# A minibinder for ribosomal protein uL22c

The surface this binder covers on large ribosomal subunit protein uL22c, from Chlorokybus atmophyticus, centres on a helix that exposes both acidic and hydrophobic side chains. Beside it lie a short polar helical turn and nearby loops and strands. The binder, 93 residues long, faces this surface with its second and third helices.

Target sequence: MTQTGKSNIEAKAFARYITMSPYKVRRIVDQIRGRSYEEALMILQFMPYRACNPVLKVLYSAAANAKHNLGLNKSELSISEVKVDQGPVMKRFQPRAQGRGYPIRKPTCHISLTVKGLK

Starting binder: SSLRDLLRELADRLEALGSPRAQRIARFIRRMVANPDGDPRRFRRQARTFMEVAIHRLQDEANIDLPFDLSDEEGIERFLRAVDRAVERRRRR

Here is the predicted structure of the unmutated complex.
Amino acid sequence: MTQTGKSNIEAKAFARYITMSPYKVRRIVDQIRGRSYEEALMILQFMPYRACNPVLKVLYSAAANAKHNLGLNKSELSISEVKVDQGPVMKRFQPRAQGRGYPIRKPTCHISLTVKGLK
Amino acid sequence: SSLRDLLRELADRLEALGSPRAQRIARFIRRMVANPDGDPRRFRRQARTFMEVAIHRLQDEANIDLPFDLSDEEGIERFLRAVDRAVERRRRR
């Protein structure tokens, strides 16, 4: 018979339309998937990538949701799931000295992060 | 620097608690402190995060009541003394 305690309670956070490559963000989240909240924070601090900022924000949001909605202490959390989906590719014009631009591609992505109690 | 010294002191206390989570946090702190080539702004940002993680872990495992003013060095030192007292009590059990 399956125990239904806190092991089945999760909290999520999302960040959408982040102007960063999903491939770069995926490399970062791969390093934190399955880790405790504390360890994930520390791992992200060692990464020198700009793409860590939205991942940190989503991680903080998921932990805050767990505390507020489920009463879980941050010390009890682990990262159970992180997904990075492709978003729309935005086209921009890069200015040049002649006042004409040429198209550049700005990729976007969406981050979904789930935390759960370690117990 | 004095910030590096505080981080070493936090790592020492985490190791004294001995839990696997406390020891992992201490290892990250020691790795950060050993790195001589940091951007100073980046180091301060890293240090703030690691101190918050360490202090929270110590409070939870040593069952320490706040209130300590952890925004300055004297408050952190009082906190560390409280941790030392708690660790000593555990050894006597």
């Amino acid at each position: 018979m399956t125990q239904t305690g806190k092991s089945n309670i999760e909290a999520k956070a999302f960040a959408r339309y982040i102007t960063m490559s999903p491939y770069k963000v995926r490399r970062i989240v791969d390093q934190i998937r399955g880790r405790s909240y504390e360890e994930a924070l520390m791992i992200l601090q060692f990464m020198p990538y700009r793409a860590c900022n939205p991942v940190l924000k989503v991680l903080y949001s998921a932990a805050a949701n767990a505390k507020h909605n489920l009463g879980l202490n941050k010390s009890e959390l682990s990262i159970s799931e992180v997904k990075v989906d492709q978003g729309p590719v935005m086209k921009r014009f890069q200015p040049r000295a002649q006042g004409r631009g040429y198209p550049i591609r700005k990729p976007t992505c969406h981050i979904s992060l789930t935390v759960k109690g370690l117990k | 620097s004095s910030l590096r010294d505080l981080l070493r002191e936090l790592a020492d206390r985490l190791e004294a608690l001995g839990s696997p989570r406390a020891q992992r946090i201490a290892r990250f702190i020691r790795r950060m402190v050993a790195n001589p080539d940091g951007d100073p702004r980046r180091f301060r940002r890293q240090a703030r995060t690691f101190m918050e993680v360490a202090i929270h872990r110590l409070q939870d495992e040593a069952n320490i009541d706040l209130p300590f003013d952890l925004s300055d060095e004297e408050g952190i030192e009082r906190f560390l003394r409280a941790v030392d007292r708690a660790v000593e009590r555990r050894r006597r059990r």

Every structure and binding outcome described here comes from computational prediction, and none is measured.

At the start, the binder's Ile25, Phe28, Phe50 and Val53 surround target Met42, while its Arg24 and Arg57 pair with target Glu39 and Glu38, respectively. Each mutant is built on the best design so far, called the incumbent, and compared with it. Substitutions always refer to the binder.

## The central helix and its borders

What happens to binding if we go with I25V and D60T?

Result: Predicted binding is roughly unchanged, and the starting design remains the incumbent. In helix 2, Ile25 rests against target Glu38 and Met42; the shorter valine reaches only Met42. In helix 3, Asp60 hydrogen-bonds to target Ser75, which threonine only grazes. Neither lost contact seems essential.

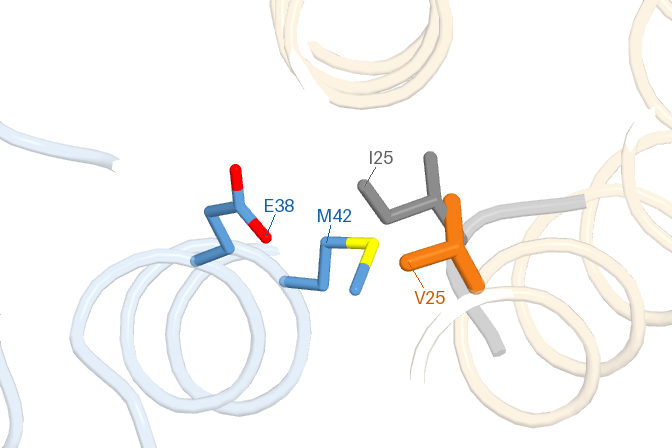
I25V beside target Glu38 and Met42, with the old side chain gray, the new one orange and target residues blue. Only one of the repeated predictions is pictured each time, with dashes for its possible hydrogen bonds; the text follows the consensus of the predictions, so the two can differ.

Do R42I and R45P sacrifice binding strength?

Result: Yes, predicted strength falls sharply, and the mutant is dropped. Both helix 3 arginines only brush target Gln45, with Arg42 also skimming target Met47 and Pro48. The mutant has no reliable docked position. Such light contacts hardly explain the loss, but proline lacks a backbone amide hydrogen and may disrupt the helix.

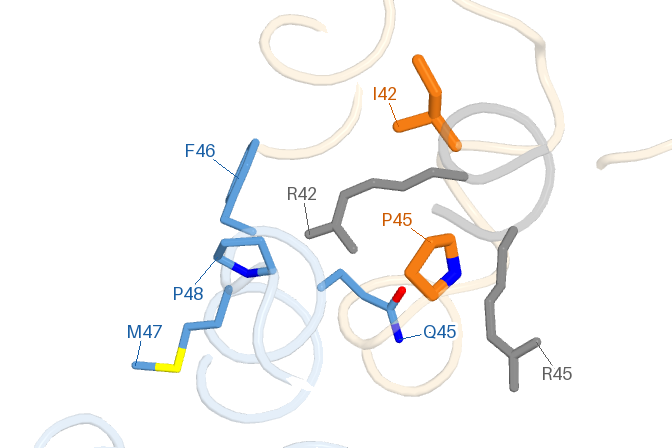
R42I and R45P laid onto the earlier pose, near target Gln45, Phe46, Met47 and Pro48.

Would a mutant with I25V and D60Y bind less well than the incumbent?

Result: Yes, it is predicted to bind less well, and it is set aside. With no dependable pose, nothing shows what replaces the packing of Ile25 or the hydrogen bond of Asp60. The same valine is tolerated alongside Thr60, so the bulkier tyrosine may fit poorly in this particular combination.

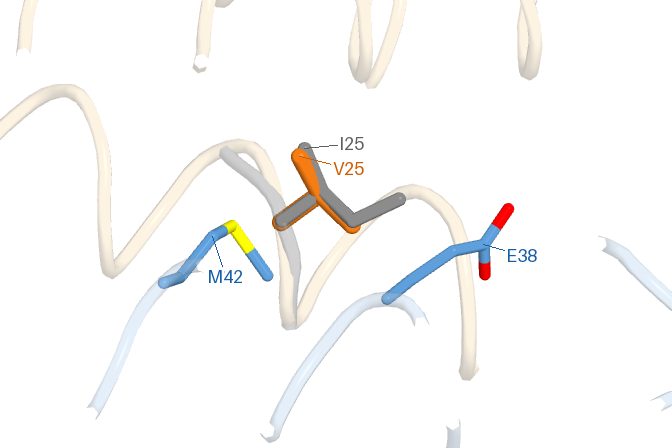
I25V laid onto the earlier pose, beside target Glu38 and Met42.

## Helix 3 and the contacts around Gln45, Glu38 and Lys74

Could T49V and H56E boost affinity for the target?

Result: Yes, the prediction favors this mutant, which becomes the incumbent. Val49 leans on target Gln45 as threonine does, with a methyl replacing the hydroxyl. His56 has no steady partner, whereas Glu56 forms a salt bridge with target Lys74. The binder's Arg21 also gains a salt bridge to target Glu38. The charge pairs plausibly help, though the two substitutions cannot be credited separately.

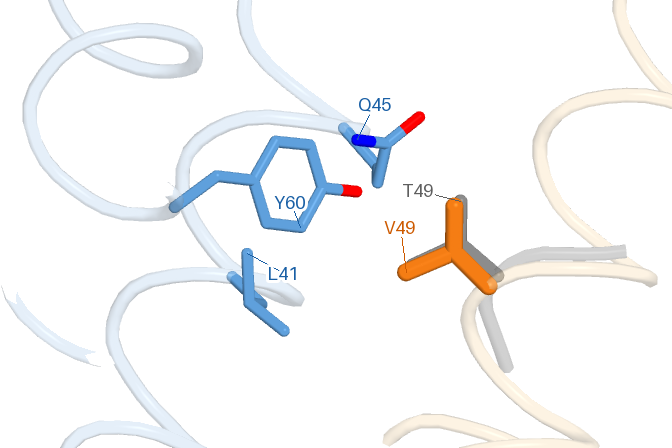
T49V with target Leu41, Gln45 and Tyr60.

Which binds more strongly, the incumbent or a mutant with Q46H and R57L?

Result: The incumbent, by a wide predicted margin, so it stays. Its Gln46 hydrogen-bonds to the backbone of target Gln45, and its Arg57 links target Glu38 with the backbone of target Ser75. Leucine can make neither of the arginine's polar bonds, which may be why the mutant finds no convincing pose, although histidine could contribute.

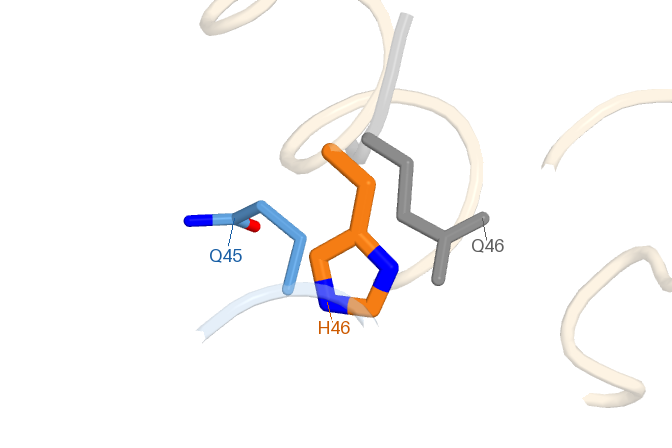
Q46H beside target Gln45.

What does the combination of V53F and E56A do to binding?

Result: Predicted binding becomes much weaker, with no trustworthy pose, and both substitutions are discarded. Val53 sits against target Glu38 and Met42, where a phenyl ring may be too large. Alanine also removes the charge that pairs Glu56 with target Lys74.

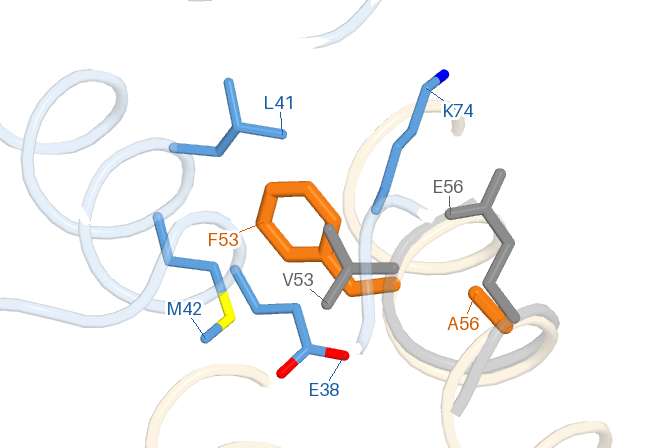
V53F and E56A laid onto the earlier pose, among target Glu38, Leu41, Met42 and Lys74.

Do R21F and I25M cost binding strength?

Result: Yes, the predicted cost is large, and the incumbent stands. In helix 2, Arg21 contacts target Glu38, Leu118 and the Ser75 backbone, while Ile25 covers target Glu38 and Met42. The mutant's placement is uncertain. A rigid ring may sit badly at this polar edge, or flexible methionine may pack less neatly than isoleucine.

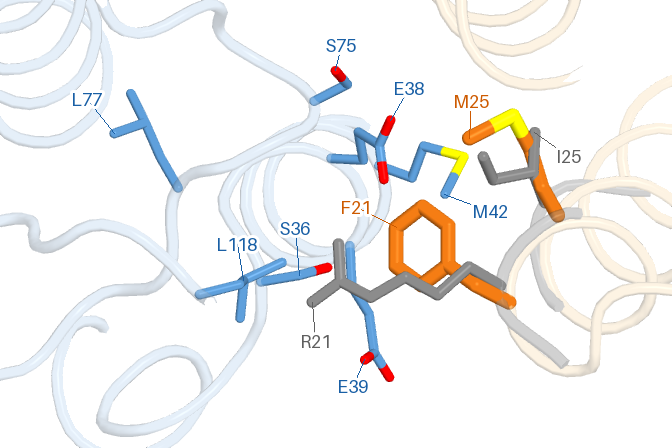
R21F and I25M laid onto the earlier pose, near target Glu38, Met42, Ser75 and Leu118.

Would a mutant with V49S and E56D bind less well than the incumbent?

Result: Yes, its predicted binding is weaker, so it is not kept. Ser49 preserves valine's contact with target Gln45 and adds a hydrogen bond to it. Asp56, one carbon shorter than glutamate, scarcely reaches target Lys74 and loses the salt bridge. Reach therefore seems to matter as well as charge, though serine's smaller surface may also count.

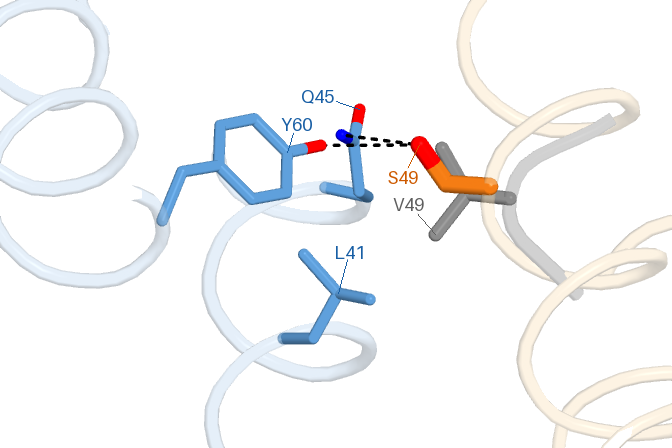
V49S with target Leu41, Gln45 and Tyr60.

## The Phe46 patch, the Ser75 turn and the periphery

Could F28L and D60Y raise affinity?

Result: Yes, predicted binding improves greatly, making this the new incumbent. Phe28 spreads over target Glu39, Met42, Ile43 and Phe46, while the smaller leucine keeps to Glu39 and Met42. Asp60 merely rests on target Ser75, but tyrosine lies across target Asn73, Ser75 and Glu76 and hydrogen-bonds to Glu76. The binder's Arg21 also gains contact with target Ser36 and a hydrogen bond to the target Leu77 backbone.

A ring with a hydroxyl suits such a polar surface, offering both packing and hydrogen bonding. Yet D60Y fares worse alongside I25V in the earlier background, so any benefit appears to depend on the rest of the binder.

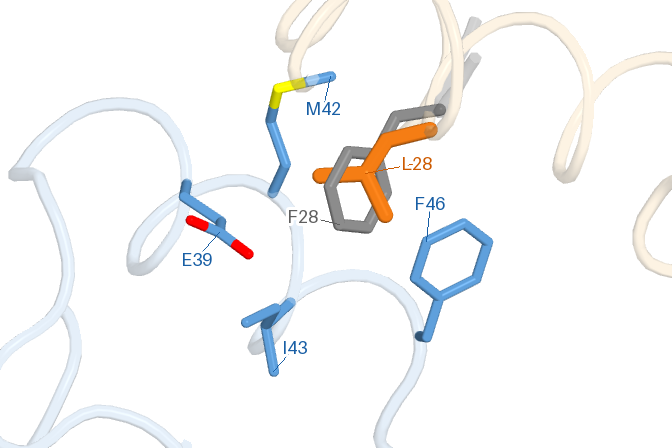
F28L with target Glu39, Met42, Ile43 and Phe46.

Which binds more strongly, the incumbent or a mutant with E9A and M32A?

Result: The mutant is predicted to be stronger and takes over as incumbent. Position 9, in helix 1, has no steady target contact either way. Ala32, in helix 2, still touches target Phe46 as methionine does. Elsewhere, the hydrogen bond to the target Gln45 backbone passes from the binder's Gln46 to its Arg42. Gln46 now packs against that residue, and Val49 loses contact with target Leu41. These exchanges do not clearly explain the gain; alanine's liking for helices may help.

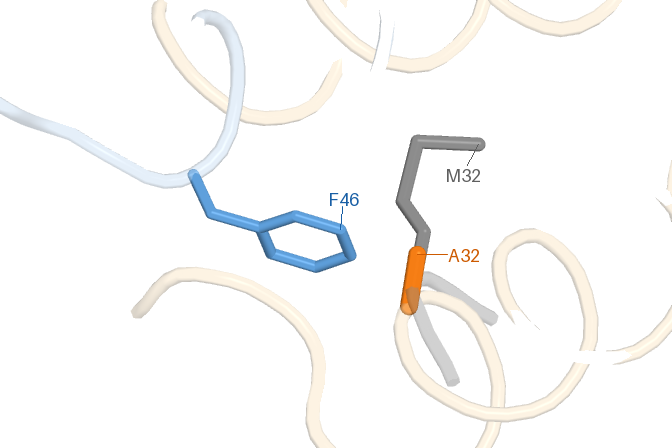
M32A beside target Phe46.

What happens to binding with E52R and A62L?

Result: Very little changes in the prediction, and the incumbent is retained. Neither helix 3 position holds a lasting contact with the target before or after, which probably explains why a charge reversal and added bulk are tolerated.

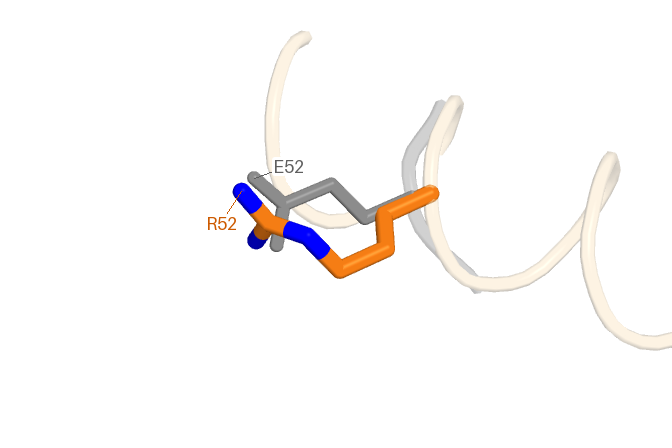
E52R, with no target residue close enough to be drawn.

## Helix 2 along the acidic edge and the hydrophobic patch

Do R21E and Q46M sacrifice binding strength?

Result: No, predicted strength is preserved, though the incumbent stays. Glu21 gives up arginine's salt bridge to target Glu38 and its hydrogen bonds to the target backbone at Ser75 and Leu77. Met46 extends glutamine's packing from target Gln45 onto Phe46, a natural partner for a nonpolar chain. The binder's Arg42 gains a hydrogen bond to the target Phe46 backbone, and its Val49 regains target Leu41. Either these gains compensate or Arg21 matters less than its contacts suggest.

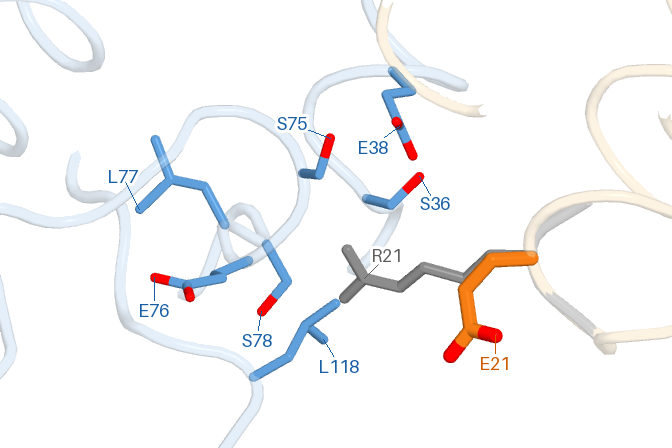
R21E near target Ser36, Glu38, Ser75, Leu77 and Leu118.

Would a mutant with R21L and E56K bind less well than the incumbent?

Result: Yes, far less well in the prediction, and it is rejected. The binder docks differently: Leu21 lands on target Phe46, away from arginine's polar partners, and Lys56 only skims target Met47, Pro48 and Tyr49. In the original pose, lysine would face target Lys74, replacing attraction with repulsion. Since Arg21 can be replaced in another mutant, this reversal is the likelier cause.

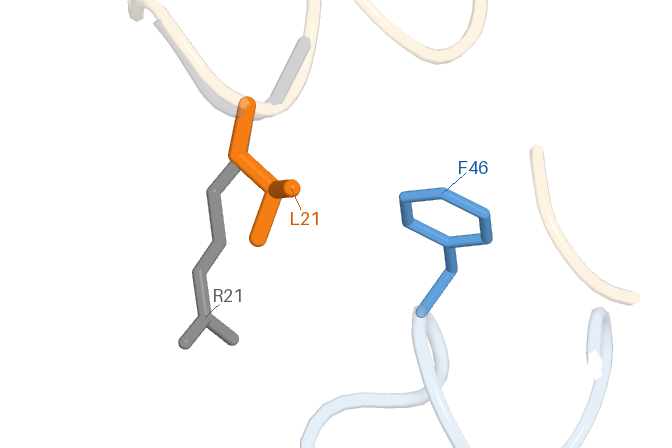
R21L beside target Phe46, with the old binder laid onto the new pose.

Could L28T and F50Q strengthen binding?

Result: No, they are predicted to weaken it greatly, and neither is adopted. In the incumbent, Leu28 and Phe50 both cover target Met42 and Phe46, with Phe50 also meeting target Gln45. The mutant has no credible pose, probably because smaller, polar side chains cover this hydrophobic patch poorly.

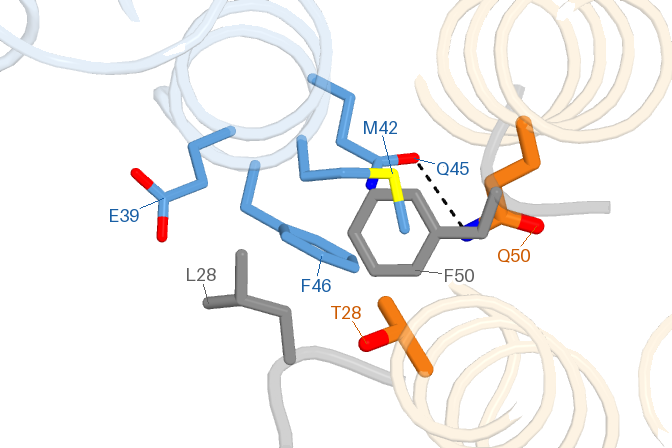
L28T and F50Q with target Glu39, Met42, Gln45 and Phe46.

Which binds more strongly, the incumbent or a mutant with R21I and R24K?

Result: Neither; they look equivalent in the prediction, so the incumbent remains. Ile21 loses arginine's polar bonds and only brushes target Glu38 and Leu118. Lys24 still lies against target Glu39 but without the salt bridge, while the binder's Val49 regains target Leu41. The charge pairs on this edge seem dispensable.

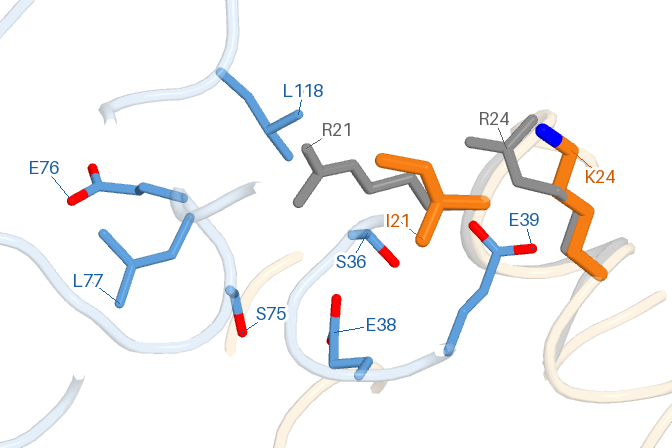
R21I and R24K near target Glu38, Glu39, Ser75 and Leu118.

What happens to binding if we choose R24F and E56F?

Result: Predicted binding drops steeply, and the mutant is discarded. Phe24 keeps contact with target Glu39 but cannot pair with its charge. Phe56 loses the bridge to target Lys74 and hardly reaches target Ser75. The binder's Arg42 also loses its hydrogen bond to the target Gln45 backbone. Because the Glu39 bridge is expendable with Lys24, losing Glu56 is the stronger suspect, though a ring beside an acid may hurt too.

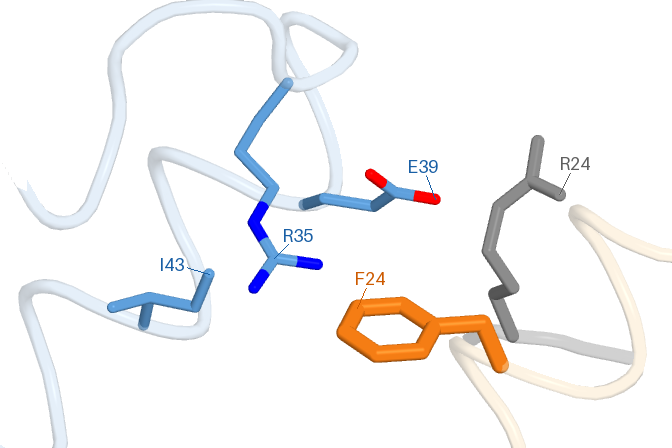
R24F with target Arg35, Glu39 and Ile43.

Do L28M and R42Q give up binding strength?

Result: Yes, predicted strength declines, and the incumbent holds. Met28 keeps leucine's contacts with target Met42 and Phe46 and adds target Ile43. Gln42 loses arginine's hold on target Pro48 and the Gln45 backbone, and the binder's Gln46 also leaves target Gln45. Loosening this end of helix 3 may outweigh the extra hydrophobic contact.

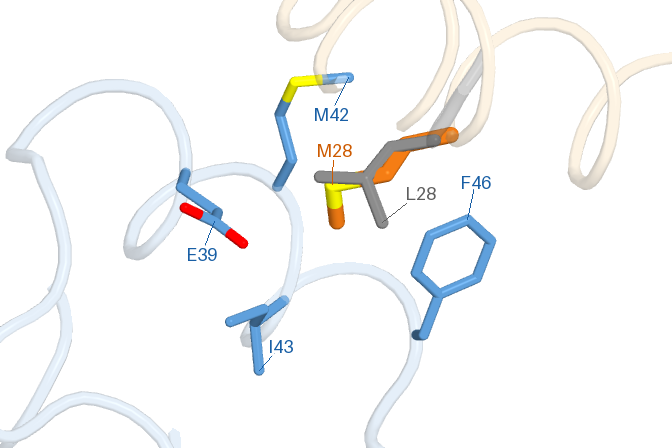
L28M with target Glu39, Met42, Ile43 and Phe46.

## What the target wants from a binder

The best design carries E9A, F28L, M32A, T49V, H56E and D60Y. It is predicted to bind far better than the starting design, with a confidently modelled interface.

Final binder: SSLRDLLRALADRLEALGSPRAQRIARLIRRAVANPDGDPRRFRRQARVFMEVAIERLQYEANIDLPFDLSDEEGIERFLRAVDRAVERRRRR

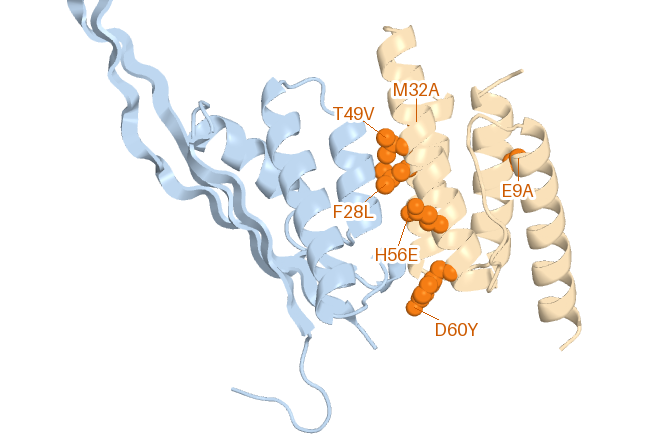
The final complex, with the target pale blue, the binder pale orange and side chains that differ from the start shown as orange spheres.

The predictions favor hydrophobic cover for target Met42 and Phe46, supplied by the binder's Ile25, Leu28, Phe50 and Val53, with alanine sufficient at position 32. Around target Gln45, they favor the binder's Val49 and a long hydrogen-bond donor, Arg42.

On the polar side, the preferred binder residues are Glu56, long enough to reach target Lys74, Arg57 against target Glu38 and the Ser75 backbone, and, in this background, Tyr60 across target Asn73, Ser75 and Glu76. Every mutant that replaces Glu56 has weaker predicted binding, whereas the binder's Arg21 and Arg24 can sometimes be exchanged without loss.

Since all substitutions come in pairs, these preferences are inferences. With that limit, the predictions argue against proline within helix 3, polar replacements at binder positions 28 and 50, a bulky ring at 53, a nonpolar residue at 57, and a shortened, neutral or positive side chain facing target Lys74.